The target is an exosome protein from Candidatus Thorarchaeota archaeon SMTZ1-83.

Target sequence: MFVDRIEARAHSRATEVVDRVQTAVLNLFPESAQESVEISIETTEGHRQTRIVVLSVVLQDRAACDSTLSFIAETLSEYEKLEIIRSLPLRLDDQCILFLRIDKQESFLGRMQLGKDPDVISVKIHLKQFPRCKLLDVETFLVERFQLDRGQI

Starting minibinder sequence: GLKIDVFLIPSDDDGYDEVIVVVEDDDGDESFWDFFFNDDGKIIWLVDNYDFDFDELFKKVEFRKESKEDKIESIEKLMELIIEKLNQ

All structures and effects described here are computed predictions rather than measurements.

## Mutant 1: F36->E

For the F36->E variant, in binder strand 3, predicted affinity holds steady. The phenylalanine lies against target F99, R101, S122 and K124. Glutamate still touches F99 and forms salt bridges with R101 and K124, so charge pairing may compensate for the lost ring. The parent sequence, meaning the best design so far, stays unchanged.

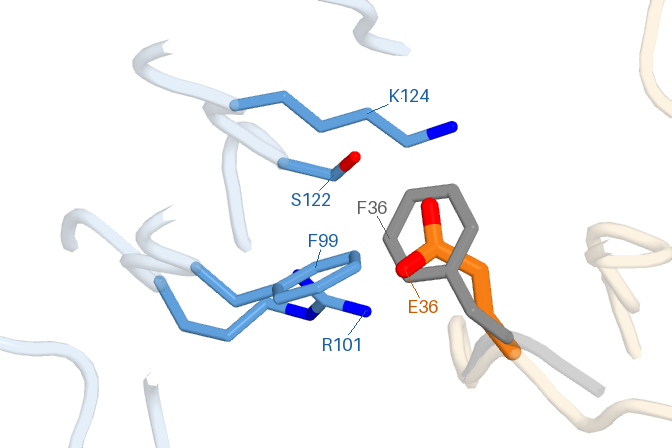
F36->E beside target F99, R101, S122 and K124, with the old side chain gray, the new one orange and target residues blue. Dashes in these pictures mark polar contacts in a single prediction; the discussion ignores those that don't recur across predictions.

## Mutant 2: F35->Y

The substitution F35->Y, also in strand 3, is predicted to be affinity-neutral. Phenylalanine only grazes target R101, and tyrosine makes no lasting contact, so the added hydroxyl apparently finds no partner. The substitution is not kept.

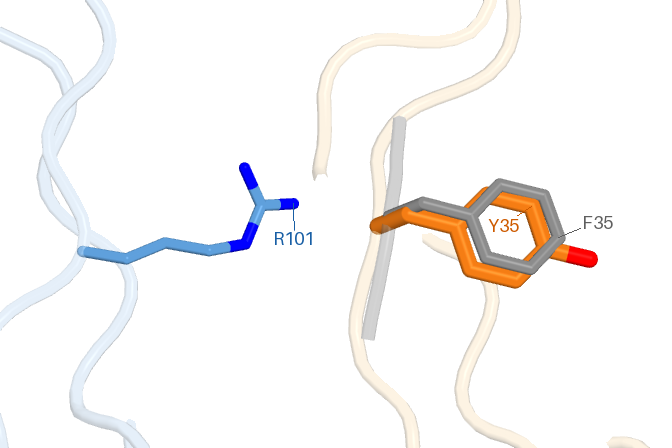
F35->Y with target R101.

## Mutant 3: V6->I and D14->N

Following V6->I in strand 1 and D14->N in a loop, predicted affinity decreases relative to the parent sequence. Isoleucine preserves the backbone hydrogen bond to target H47. Asparagine escapes the nearby negative charge of target E7, but loses the salt bridge to K124 and the backbone hydrogen bond to Q95. These losses are the likelier cause, though the substitutions are not tested separately. Both are dropped.

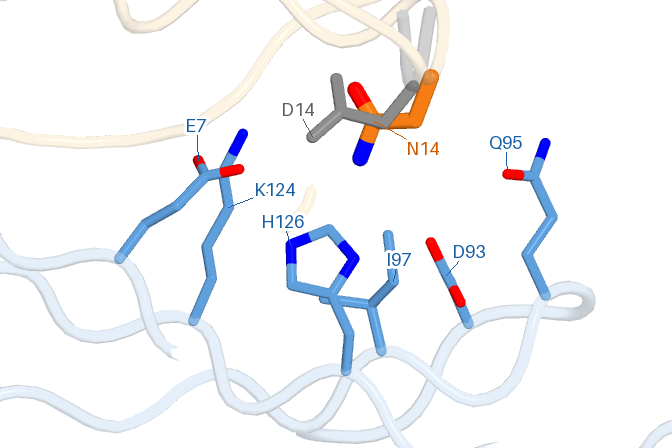
D14->N among target E7, Q95, I97 and K124.

## Mutant 4: L46->D and I72->Q

The form carrying L46->D in a loop and I72->Q in helix 2 is predicted to perform on a par with the parent sequence. Aspartate trades leucine's contacts with target L90, R91 and F99 for one with R101, while glutamine lets go of target H47. New contacts elsewhere, such as binder I20 with target H11, may offset the losses. Neither substitution is retained.

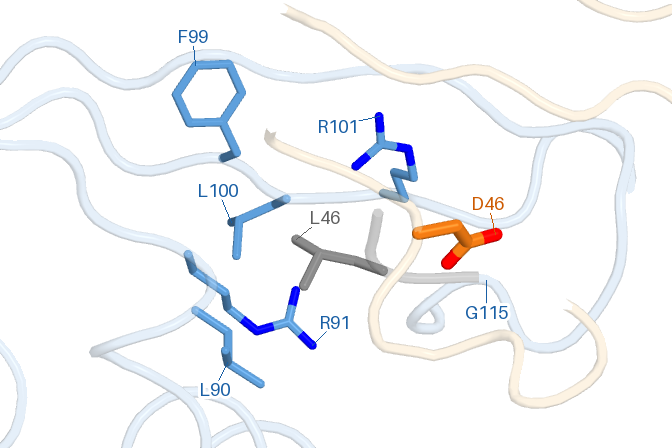
L46->D near target L90, R91, F99 and R101.

## Mutant 5: D5->E and D13->E

For D5->E in strand 1 with D13->E in a loop, binding is expected to hold. Both keep their charge and lengthen by a methylene. Binder E5 preserves most of the aspartate's hydrogen bonds to the target backbone from H47 to T50, and binder E13 still pairs with target R5. Either acid seems to serve, and the parent sequence stands.

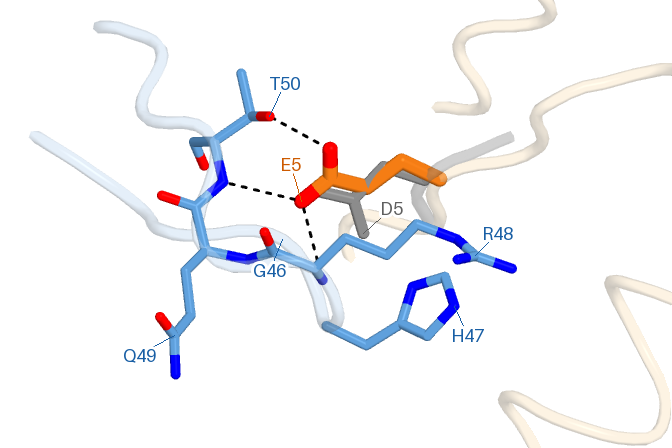
D5->E beside target G46 through T50.

## Mutant 6: F32->Y

With F32->Y in strand 3, the binder is expected to bind just as tightly. Either ring rests against target H11 and R13, although tyrosine loses the contact with I52. This partly polar site seems to tolerate a hydroxyl without rewarding it, and phenylalanine stays.

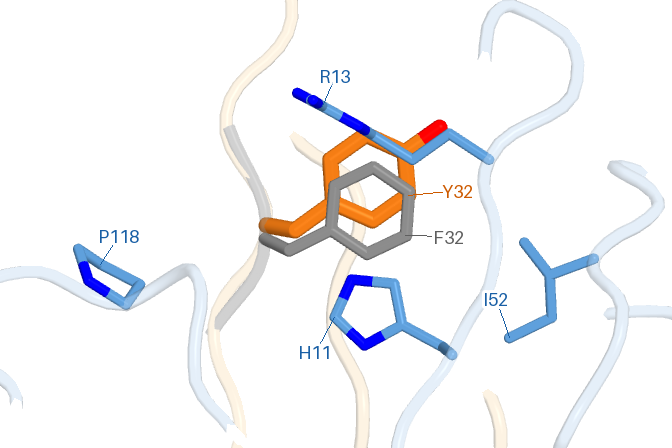
F32->Y with target H11, R13 and I52.

## Mutant 7: N38->K and V47->K

For the variant with N38->K in strand 3 and V47->K in a loop, predicted affinity improves. Binder K38 brushes target D94 and Q95, where asparagine had no stable contact. Binder K47 gives up valine's contacts with target R101 and D117 and gains none. The contacts do not explain the improvement, though added positive charge might help this acidic binder near the target's aspartates. This mutant becomes the parent sequence.

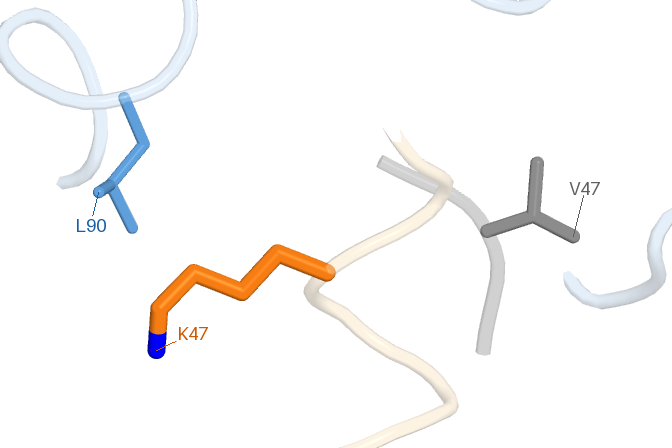
V47->K near target L90, with the old binder overlaid on the new pose.

## Mutant 8: E18->V and E30->D

The pair E18->V in strand 2 and E30->D in strand 3 is predicted to be affinity-reducing. Valine still touches target R9, but cannot reproduce glutamate's salt bridge to it or the hydrogen bond to S122. Binder D30 keeps the salt bridge to target R13, which makes position 18 the more probable source of the decline. Both are discarded.

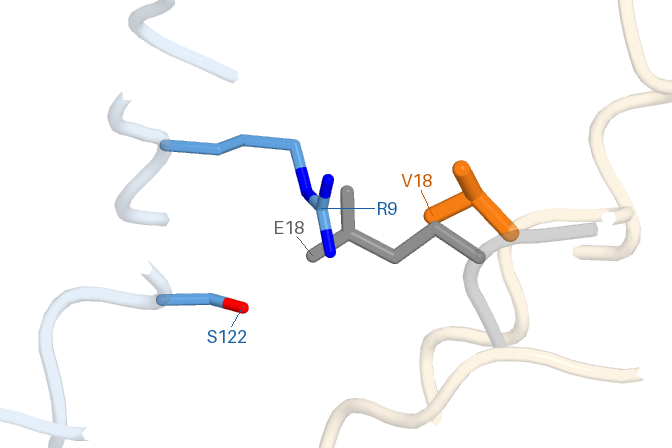
E18->V with target R9 and S122.

## Mutant 9: L46->W

Following the loop substitution L46->W, predicted affinity increases over the parent sequence. In the current pose, leucine touches only target R101. Tryptophan instead spreads across the target loop at K116, D117 and P118, and binder D34 gains contacts with target V120 and S122. A broad indole plausibly suits this surface because it can cover proline and the aliphatic parts of charged side chains. W46 is carried forward.

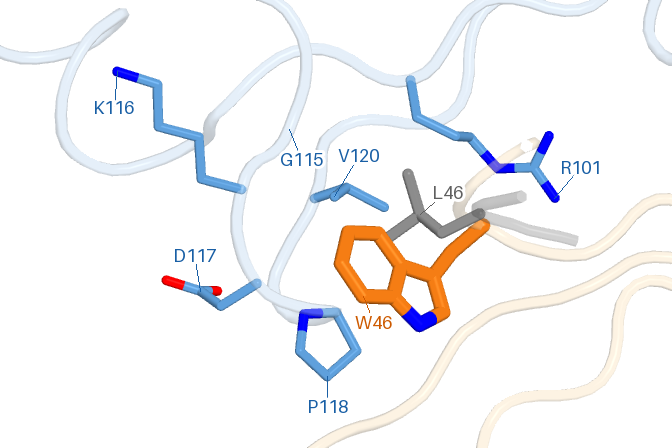
L46->W beside target R101, K116, D117 and P118.

## Mutant 10: D34->N and W46->D

The form combining D34->N in strand 3 with W46->D in the loop is predicted to perform worse than the parent sequence. Asparagine keeps the hydrogen bond to target S122, but loses the R101 salt bridge and the V120 contact. Binder D46 pairs with target R101 instead, leaving K116 to P118 behind. The relocated salt bridge apparently cannot make up for the lost packing. Neither is kept.

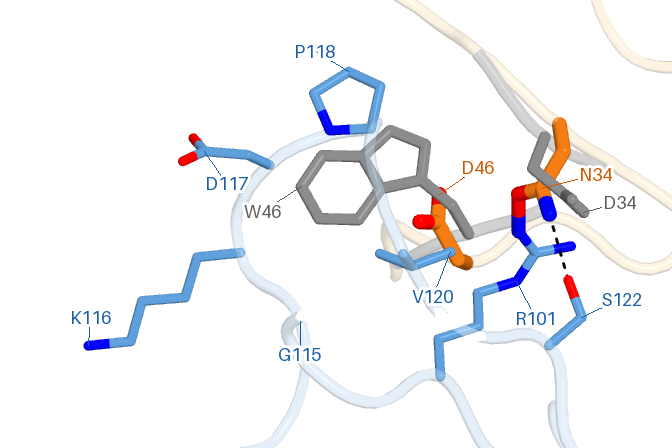
W46->D and D34->N among target R101, K116, D117, P118, V120 and S122.

## Mutant 11: F36->L and K42->R

For F36->L in strand 3 with K42->R in strand 4, binding is expected to rise. Leucine keeps the contacts with target F99 and K124 but withdraws from R101 and S122. Where lysine lay against target D93, arginine hydrogen-bonds to the backbone of P89 and L92, a good use of its branched guanidinium group. Binder E18 also gains a salt bridge to target R101, perhaps because leucine leaves more room. Neither substitution can claim the credit alone, and both enter the parent sequence.

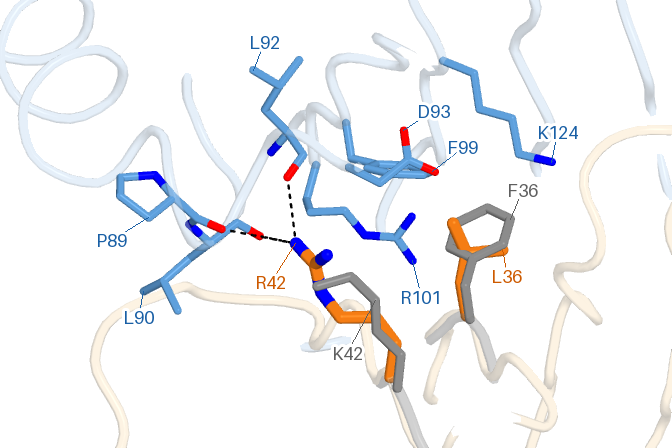
F36->L and K42->R with target P89, L92, D93, F99, R101 and K124.

## Mutant 12: D34->N and W46->D

With D34->N and W46->D, now made in the updated parent sequence, the binder is expected to bind far less tightly. Binder N34 keeps the backbone hydrogen bonds to target R101 and P118, but not the R101 salt bridge. Tryptophan covered target G115 to P118 and V120, whereas aspartate only skims this area. Binder E18 also loses target R101 and S122, so disruption of a wider network may explain the larger penalty. The pair is again dropped.

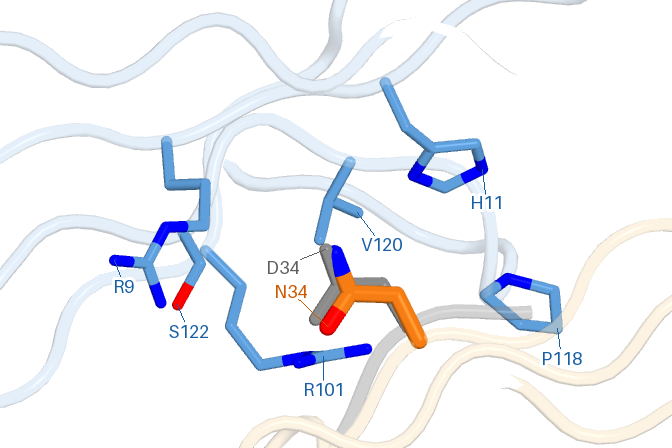
D34->N among target H11, R101, P118 and V120.

## Mutant 13: I9->L and V22->F

For the variant with I9->L in strand 1 and V22->F in strand 2, predicted affinity declines sharply. Leucine keeps isoleucine's contact with target R9 but loses V54. Phenylalanine presses against target T50, which valine only grazed, and binder E18 loses target R101 and S122. Altered branching and extra bulk may shift how the binder's sheet sits, though the two effects cannot be separated. Neither is adopted.

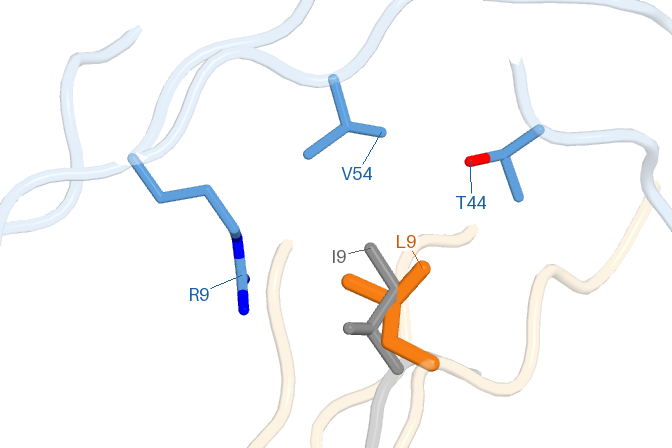
I9->L with target R9, T44 and V54.

## Mutant 14: F32->E and W46->D

The combination of F32->E and W46->D is predicted to be strongly affinity-reducing. Replacing the ring at 32, glutamate hydrogen-bonds to target H11 and pairs with R13, but loses the backbone hydrogen bond to D119 and sits near its negative charge. Binder D46 forms a salt bridge with target R91 while abandoning the loop around P118. New charge pairs seem a poor exchange for these aromatic surfaces, and the parent sequence stands.

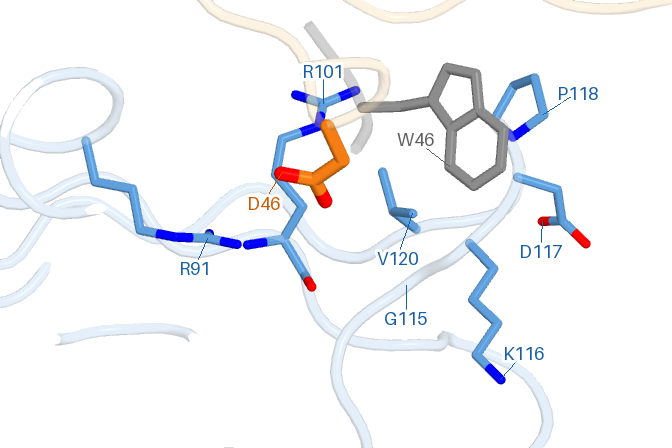
W46->D near target R91, R101 and G115 through P118.

## Mutant 15: R42->L and D48->G

Following R42->L in strand 4 and D48->G in a loop, predicted affinity decreases against the parent sequence. Leucine cannot donate arginine's hydrogen bonds to the backbone of target P89 and L92. Glycine loses aspartate's hydrogen bond to target S87 and salt bridge to R91. Neither new residue holds on to the target, so either loss could be responsible. Both are discarded.

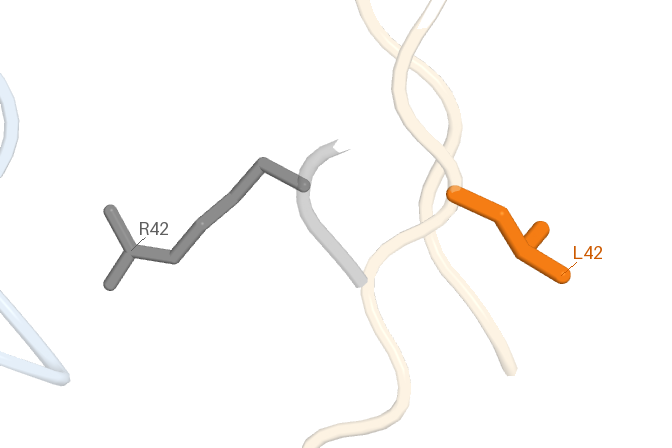
R42->L with the old binder overlaid on the new pose, and no target residue near enough to draw.

## Mutant 16: E18->Q

The E18->Q form, altered in strand 2, is predicted to perform worse than the parent sequence. Glutamine hydrogen-bonds to target R9, but the salt bridges to R9 and R101 and the hydrogen bond to S122 disappear. Because the two side chains are nearly the same shape, this points to the negative charge as what matters, consistent with the valine in mutant 8. E18 stays.

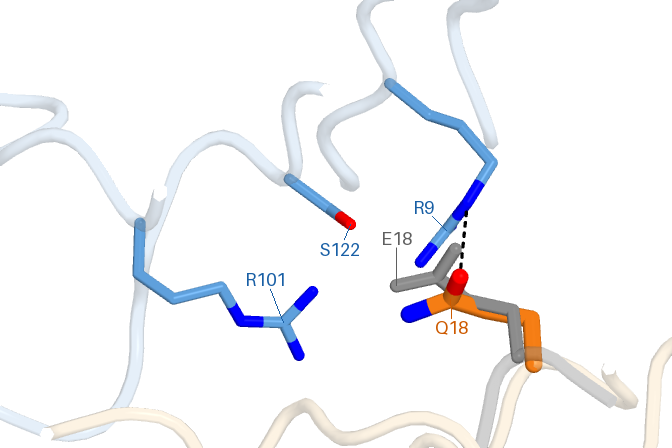
E18->Q with target R9, R101 and S122.

## Mutant 17: E18->Q and D34->N

For E18->Q together with D34->N, binding is expected to fall. Neither amide retains its acid's salt bridge to target R101, and binder Q18 merely touches target R9, although binder N34 gains a hydrogen bond to the backbone of target V120. Since E18->Q alone already lowers predicted affinity, the cost of D34->N remains uncertain. Neither is kept.

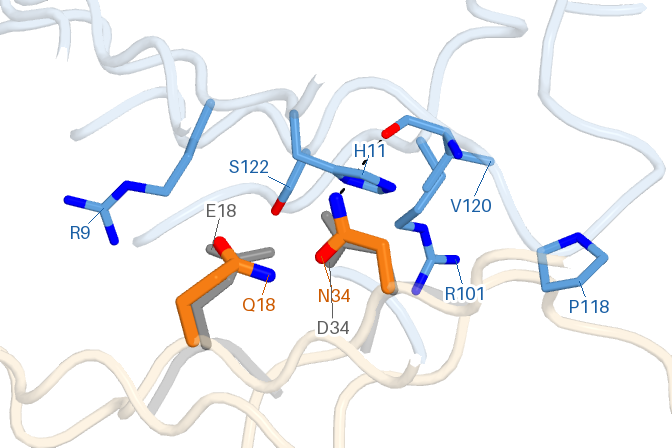
D34->N and E18->Q among target R9, R101, P118, V120 and S122.

## The final design and the target's preferences

The best design is mutant 11, carrying F36->L, N38->K, K42->R, L46->W and V47->K. It is predicted to bind far better than the starting design, with a confidently modelled interface.

Final sequence: GLKIDVFLIPSDDDGYDEVIVVVEDDDGDESFWDFLFKDDGRIIWWKDNYDFDFDELFKKVEFRKESKEDKIESIEKLMELIIEKLNQ

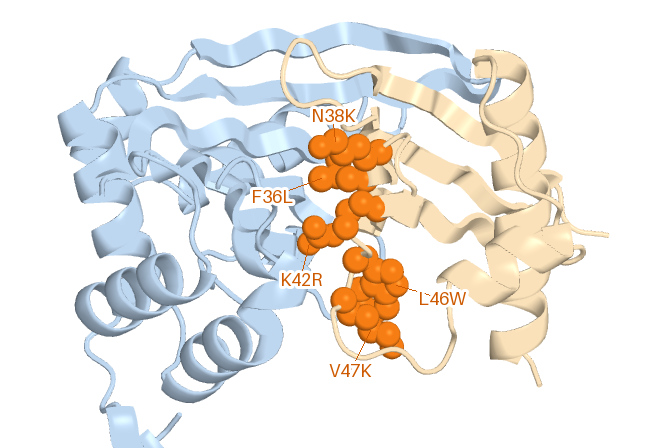
The final complex, with the target pale blue, the binder pale orange and side chains that differ from the start as orange spheres.

The predictions most clearly favor tryptophan at binder position 46, covering the target loop around P118, and glutamate at 18, between target R9 and R101. Evidence from paired substitutions supports an aromatic ring at 32 against target H11 and R13, leucine at 36 against target F99, and arginine at 42 reaching the target backbone. It also supports aspartates at 14, 34 and 48, facing target K124, R101 and R91 respectively. Binder positions 5 to 7 hold the target stretch from T44 to I52 in the models, with either acid tolerated at 5. The lysines at 38 and 47 help as a pair for unclear reasons.

The predictions argue against neutralizing the acids that face the target's basic residues, exchanging F32 and W46 for acids, or reshaping I9 and V22 together. They favor a binder that pairs with the target's charges while preserving its own broad aromatic contacts.